The target is a DUF1845 domain-containing protein from Vibrio, and the sequence used here may be just one domain of it.

Target sequence: MIEVSRVLELLLKGTHICQWAHPKAHKTITDEQQKIKMALSFHDLRLYQTERSGTYYVVYKNINSATGASIRKQQTEIHTALRPIVALIALISETTHSDSVITAGSEFSATRFSDHVTNSASATEKLNTICKHPSVKRKKNLSTISDKSRLVIDFMVRHGLIVLAHTEREIYQVTGRIDYIYATLNFLDERIDIVSQADSEQQQQGLF

The binder is a nanobody, whose starting sequence is: EVQLVESGGGLVQAGGSLRLSCVASGIKRISLLMAWYRQPPGNERDWVATILFDFTLYADSVKGRFTVSRDNAKNTLYLQMNSLEPEDTATYYCWDYFRKIWGQGTLVTVSS

Predicted starting complex, target first:
């Protein structure tokens, strides 16, 4: 059982609370939603729940608020790493035999991922490219597919996008944080459209 | 109201090529996450290909023969189908992942 105060600590740190990564905290939020919302309002924060997986996280109203510094840092880190994250979503999706891309709750085997990359020149090239990205790469050069596969799995764990679901079999589960990735992509898509439509400054300059 | 409209289907001989189009109406831009599915006669709808941003995914049965692409200026998703086989005979549908909408479908028939 997780206390409301402990759940608030997780939320204020920018944690995305889903049934796969934080099942006890997720249940507490669902059961005590009004208490949590009220406490967050004193911090100028709102509780958001994703439509697709029901994952909870906080958003803040004032970007420059001192109380939101940790949340802003996590969001900046995700946005900086967005391209290798999307590339990994695509590469992992090649291994799951799914009829599309991975979503929250999807499982994959680290062993099958490594085998897939080993047996496919295209997948090897994709893994090599991902490992070169500044957000992913390590100082030490990695030479084996096994080491590179571990690097990218650890990267996904560090960003809270997957969790180890079965230790001996090395089965990972995709967390509800992937909903934030897809929402970010959808937002960028909408912003690109809006920018294209509003290219003329003359359209913007109407006064009363 | 958002609609997806597929076109470019038809009858083609085995070994031939077709290019399918999926045009979105009611919006100016197709989503960054789009897919092609197909439904062979009397069977369930099967995944064919996905485009996520500029990354592409393919079902094993079509790898190397089919290419999914996007033209944002024309608000169009494409499926280039080469080296067609009779087993590719199906109604082809585009899918918008974010809007959760299907197109109406375009029939592809590959004769032996």
């Amino acid at each position: 059982m997780i206390e409301v105060s402990r759940v608030l600590e997780l939320l204020l740190k920018g944690t995305h609370i889903c049934q796969w990564a934080h099942p006890k905290a997720h249940k507490t939020i669902t059961d005590e939603q009004q208490k949590i919302k009220m406490a967050l309002s004193f911090h100028d924060l709102r509780l958001y729940q994703t439509e697709r997986s029901g994952t909870y996280y906080v958003v803040y109203k004032n970007i420059n608020s001192a109380t939101g510094a940790s949340i802003r840092k996590q969001q900046t880190e995700i946005h900086t790493a967005l391209r290798p994250i999307v590339a990994l979503i695509a590469l992992i999706s090649e291994t799951t035999h799914s009829d599309s891309v991975i979503t929250a709750g999807s499982e994959f085997s680290a062993t099958r991922f490594s085998d897939h990359v080993t047996n496919s020149a295209s997948a090897t090239e994709k893994l090599n490219t991902i490992c070169k990205h500044p957000s992913v790469k390590r100082k030490k050069n990695l030479s084996t597919i096994s080491d590179k596969s571990r690097l990218v799995i650890d990267f996904m764990v560090r960003h809270g996008l997957i969790v180890l679901a079965h230790t001996e079999r090395e089965i990972y589960q995709v967390t509800g944080r992937i909903d934030y990735i897809y929402a970010t992509l959808n937002f960028l898509d909408e912003r690109i459209d809006i920018v294209s439509q509003a290219d003329s400054e003359q359209q913007q300059q109407g006064l009363f | 109201e958002v609609q997806l409209v597929e076109s470019g289907g038809g009858l083609v001989q085995a070994g031939g090529s077709l290019r399918l189009s999926c045009v979105a109406s009611g919006i100016k831009r197709i989503s960054l996450l789009m897919a092609w599915y197909r439904q062979p006669p009397g069977n369930e709808r099967d995944w064919v290909a996905t485009i996520l941003f500029d990354f592409t995914l393919y079902a094993d049965s079509v790898k190397g023969r089919f290419t999914v692409s996007r033209d944002n200026a024309k608000n169009t998703l494409y499926l280039q189908m080469n080296s067609l086989e009779p087993e590719d005979t199906a109604t082809y549908y585009c899918w918008d992942y974010f809007r959760k909408i299907w197109g109406q479908g375009t029939l592809v028939t590959v004769s032996s």

The site comprises the target's helical residues from R83 to E94, a loop from H97 to V101, the loop residue R52, and a largely helical stretch from Y182 to D199. Both chains are numbered sequentially, without an antibody numbering scheme. All structures and effects described come from prediction and may not reflect real binding. Each step mutates the template, meaning the best binder so far, and is judged against it.

The first step is L32D. In CDR1, L32 rests against the target's L185 and D189. The mutation is predicted to render the binder less potent at binding. D32 gives up the leucine's contacts and brings its negative charge close to the target's D189, so both lost packing and repulsion probably contribute. The starting design remains the template.

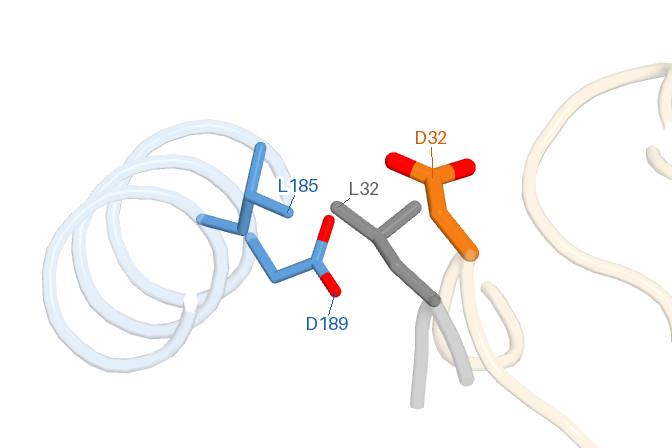
L32D beside the target's L185 and D189, with the old side chain in gray, the new one in orange and target residues in blue. Only one of the repeated predictions is pictured each time, with dashes for its possible hydrogen bonds; the description keeps to bonds found in a majority of the models.

The next step combines R29V and L57R. R29, in CDR1, forms a salt bridge with the target's D189 and touches D193, while L57, in CDR2, lies against the target's A90, S93 and E94. Together, the mutations give a predicted affinity that is severely compromised, and neither is kept. The binder cannot be placed reliably on the target, so there are no contacts to interpret.

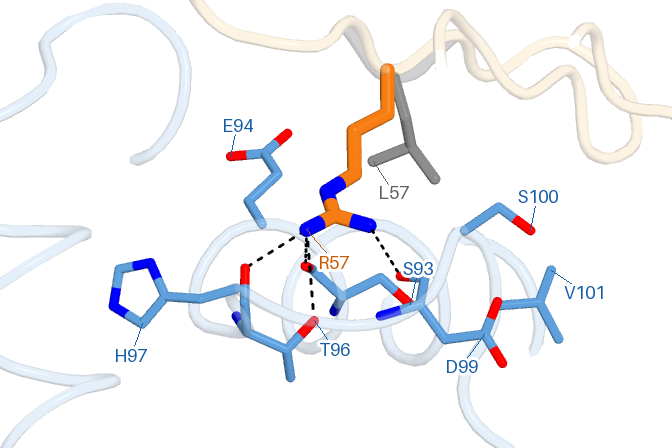
L57R with target residues including S93, E94, D99 and S100.

R29I changes only the arginine that lies by the target's D189 and D193. The predicted change in binding is a decrease, and the template stands. I29 finds a hydrophobic partner in the target's I192, but this apparently does not repay the lost salt bridge.

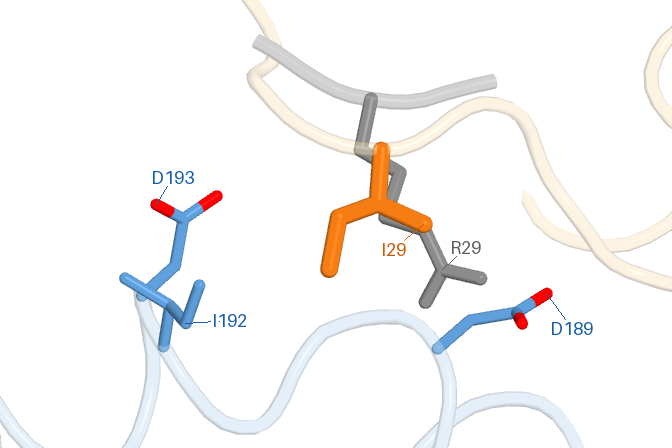
R29I with the target's D189, I192 and D193.

L32F puts an aromatic ring in place of the leucine that touches the target's L185 and D189. On this prediction, it would make binding stronger. F32 keeps both partners and also reaches the target's Y182 and N186, while the binder's R99 gains a salt bridge to the target's E190. The larger side chain probably covers this helix face more fully. The L32F variant becomes the template.

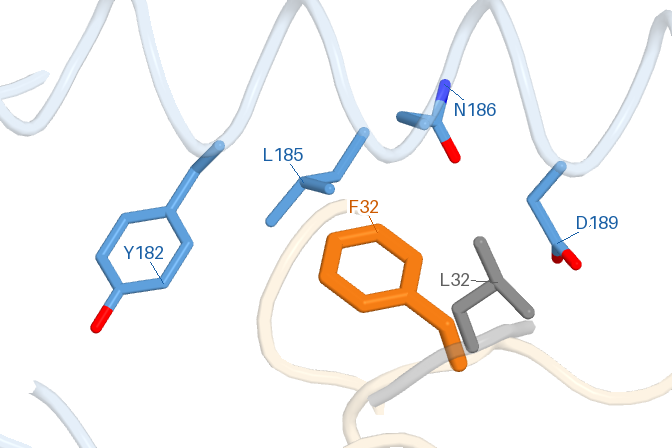
L32F with the target's Y182, L185, N186 and D189.

L33Y and F55Y come next. L33, in CDR1, contacts the target's V101 and Y182, and F55, in CDR2, covers the target's V86, A87 and A90. The pair is predicted to render the binder far less potent and is discarded. Both tyrosines keep their predecessors' partners, although the binder's R29 loses a salt bridge to the target's D193, and its L52 leaves the target's I89. Added bulk may unsettle the fit, but the local contacts do not explain so large a loss.

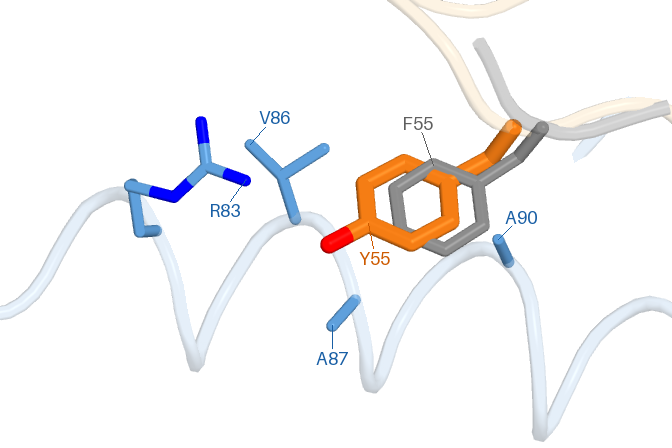
F55Y with the target's R83, V86, A87 and A90.

The following step pairs K28Y with L57E. K28, in CDR1, only grazes the target's Q197, whereas L57 rests on the target's S93 and E94. Introduced together, they sharply reduce the predicted affinity, and the template is unchanged. No dependable binding arrangement emerges. A glutamate near the target's E94 could be repelled, but its effect cannot be separated from that of K28Y.

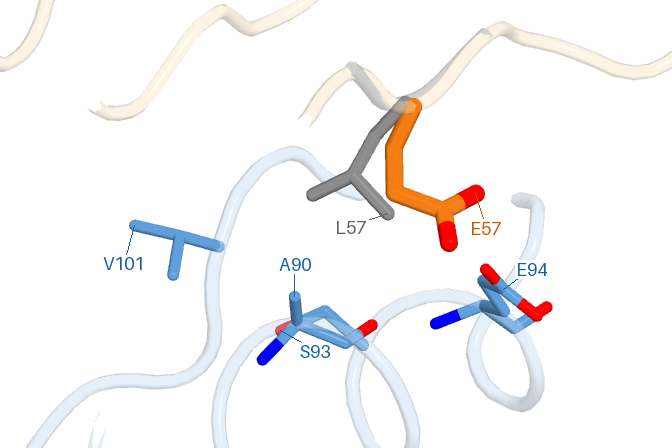
L57E, overlaid on the template's pose, with the target's A90, S93, E94 and V101.

L57R now appears alone, replacing the leucine beside the target's S93 and E94. The computed change in binding is a large decrease, so it is set aside. R57 hydrogen-bonds to the target's backbone at S93, D99 and S100, but makes no salt bridge with E94, and the binder's D60 loses its hold on the target's H97. A long, charged side chain seems to suit this spot poorly, even when it finds hydrogen bonds.

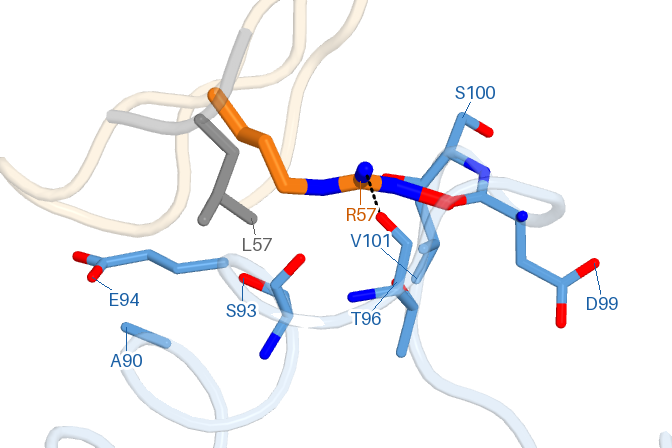
L57R with target residues including S93, E94, D99 and S100.

R29E reverses the charge of a residue that, in this template, forms salt bridges with the target's D189 and D193. On this prediction, binding would be much weaker, and R29 stays. E29 loses the bridges and sits near the like charge of D189. Together with R29I, this suggests that the acidic patch calls for a positive partner.

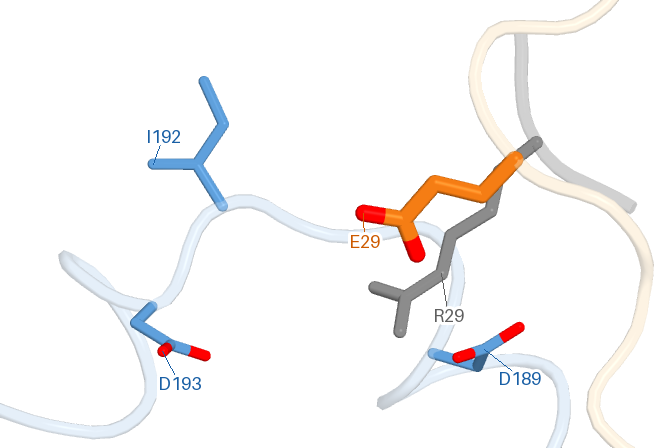
R29E with the target's D189, I192 and D193.

K100D is another charge reversal, at a CDR3 residue that only brushes the target's E51 and R52. It renders the binder neither more nor less potent in the prediction and is not adopted. D100 stays at the margin of the target's R52 without forming a salt bridge, which may be why its charge matters little.

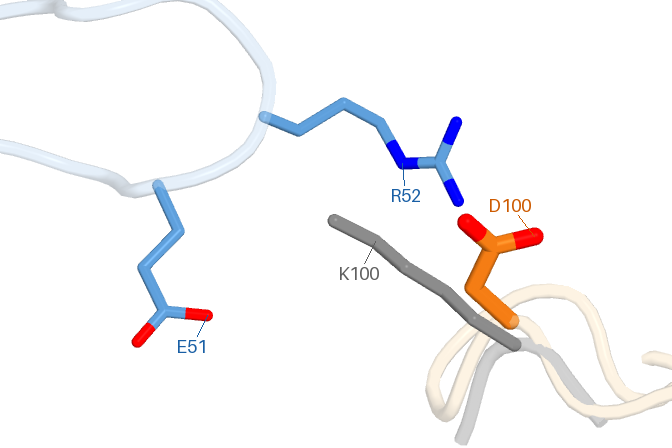
K100D with the target's E51 and R52.

F53P and F98I replace two aromatic residues. F53, in CDR2, touches the target's L185, and F98, in CDR3, lies on the target's A183 and N186. The pair gives a greatly compromised predicted affinity and is dropped. Both new residues make only glancing contact, and the binder's L52 lets go of the target's V86 and I89. Lost packing is a likely cause, and proline may also distort CDR2.

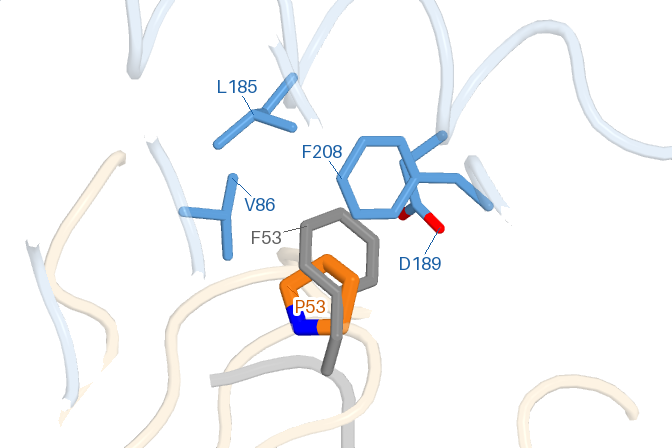
F53P with the target's V86, L185, D189 and F208.

Next come F53L and Y97G. F53 touches the target's L185, while Y97, in CDR3, contacts the target's R52, T103 and Y182 and hydrogen-bonds to R52 through its backbone. The predicted change in binding is an increase. L53 settles among the target's V86, I194 and V195, and G97 retains the backbone bond, which needs no side chain. The binder's D54 also gains a salt bridge to the target's R83. A better seating of CDR2 is a plausible reason, though neither mutation can be credited alone. Both join F32 in the new template.

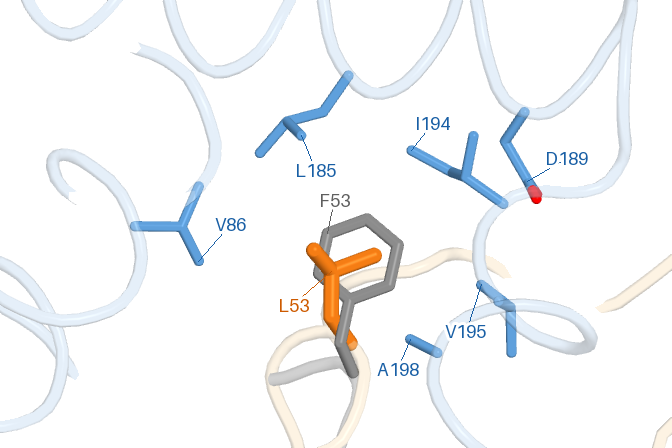
F53L with target residues including V86, L185, I194 and V195.

L33I changes the branching of a residue that now contacts only the target's V101. On this prediction, binding would be about the same, and L33 is retained. I33 touches the same valine, as befits a hydrophobic side chain of equal size.

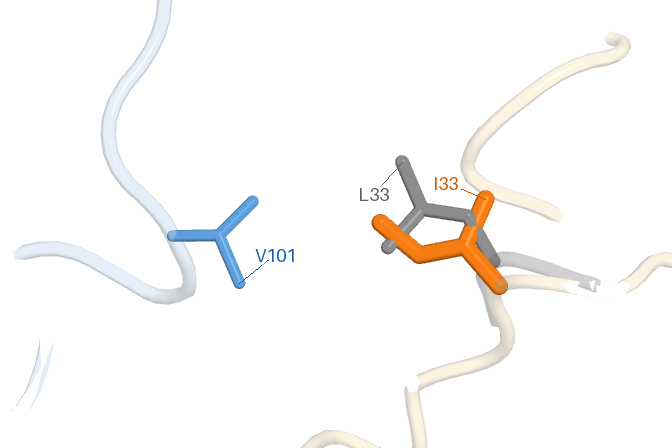
L33I with the target's V101.

F55Q and L57I act along one target helix, where F55 covers R83, V86, A87 and A90, and L57 meets S93 and E94. They are predicted to leave the binder about equally potent, so the template stands. Q55 still touches the target's A87 and A90, while I57 meets A90 and E94. A ring at position 55 thus seems dispensable, at least alongside I57.

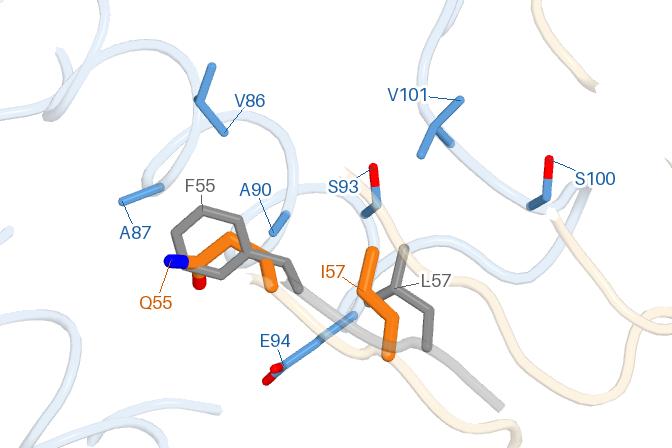
F55Q and L57I with target residues including A87, A90, S93 and E94.

G97E and F98K introduce charges into CDR3. Both original residues hydrogen-bond through their backbones to the target's R52, and F98 also lies against the target's Y182, A183 and N186. The predicted affinity is conserved, and the pair is not carried forward. E97 forms a salt bridge with the target's R52, and K98 contacts N186 and E190. These polar interactions may roughly offset the lost aromatic packing.

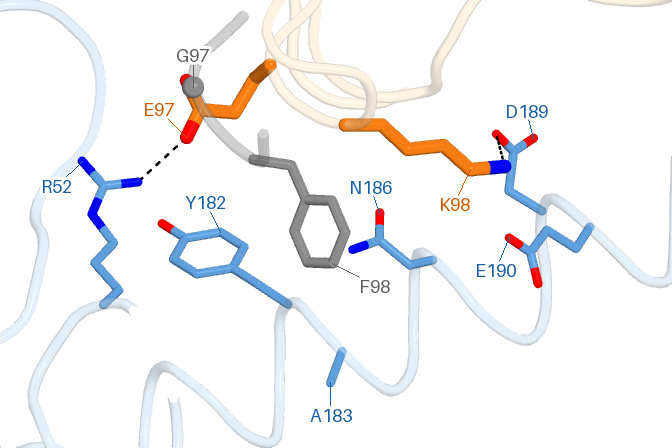
G97E and F98K with target residues including R52, Y182, N186 and E190.

F32V is then paired with D54E. F32 spans the target's Y182, L185 and N186, while D54, in CDR2, forms a salt bridge with the target's R83 and touches A198. The computed change in binding is a decrease, leaving the template as it is. E54 preserves both of those interactions, but V32 no longer reaches the target's Y182. The smaller residue at position 32 is therefore the likelier cause.

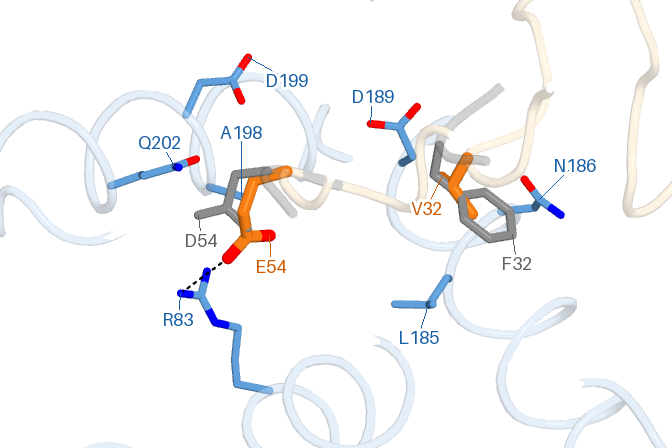
F32V and D54E with target residues including R83, L185, N186 and A198.

D54E returns with F55Y, altering the salt-bridge partner of the target's R83 and the ring over its V86, A87 and A90. On this prediction, binding would be essentially no different, and neither is adopted. Y55 keeps much the same footprint, while E54 loses the bridge at little apparent cost. This tolerance points to F32V and L33Y as the damaging members of the earlier pairs, although L33Y was made on a different template.

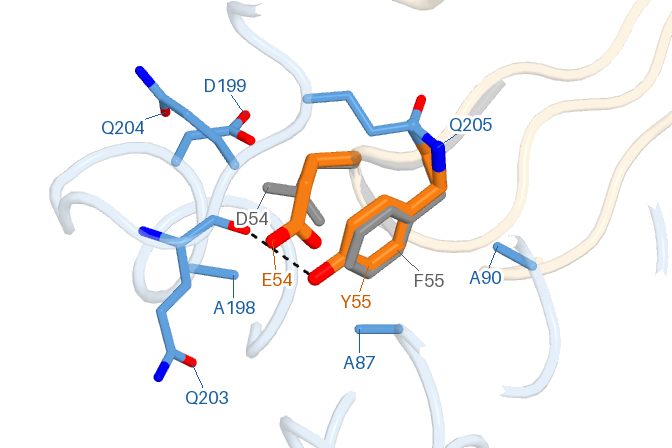
D54E and F55Y with target residues including A87, A90, A198 and D199.

F32L and D54L replace the ring on the target's Y182, L185 and N186 and the carboxylate paired with its R83. They are predicted to render the binder much less potent and are not kept. L32 touches the target's L185, D189 and I194 but misses Y182 and N186. L54 loses the salt bridge and lies by the target's A198 and acidic D199. Reduced helix coverage and a hydrophobic residue in polar surroundings may both contribute.

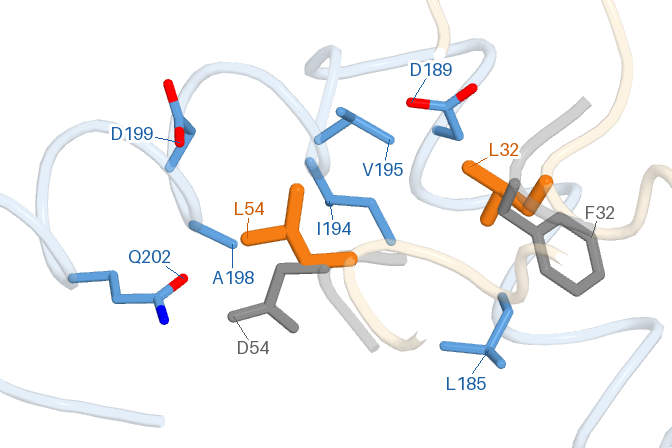
F32L and D54L with target residues including L185, D189, A198 and D199.

The best design overall carries L32F, F53L and Y97G. Its interface is modelled with confidence, and it is predicted to bind far better than the starting nanobody.

Final sequence: EVQLVESGGGLVQAGGSLRLSCVASGIKRISFLMAWYRQPPGNERDWVATILLDFTLYADSVKGRFTVSRDNAKNTLYLQMNSLEPEDTATYYCWDGFRKIWGQGTLVTVSS

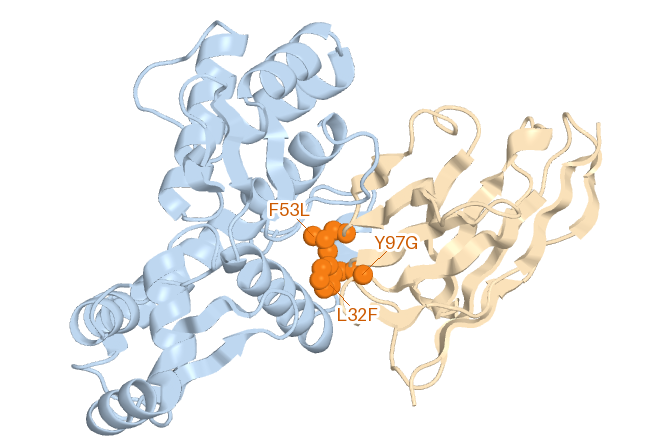
The final complex, with the target in pale blue, the binder in pale orange and the side chains that differ from the start as orange spheres.

Against this target, the predictions favor a positive charge at binder position 29, facing the target's D189 and D193, and an aromatic ring at position 32, across its Y182, L185 and N186. They favor leucines at binder positions 52 and 53 against the hydrophobic patch of target residues V86, I89, I194 and V195, though the evidence for L53 is shared with Y97G. Medium-sized aliphatic side chains suit binder position 33, by the target's V101, and position 57, by its E94. An acidic residue at binder position 54, near the target's R83, appears the safer choice. Binder positions 55, 97, 98 and 100 allow more variety, with position 97 able to hold the target's R52 through its backbone alone.

The predictions argue against negative charge near the target's D189, a hydrophobic replacement for the binder's R29, smaller residues at position 32 and arginine at position 57. Tyrosine at 33, proline at 53, leucine at 54, glutamate at 57 and isoleucine at 98 also warrant caution, although each appears only alongside another mutation.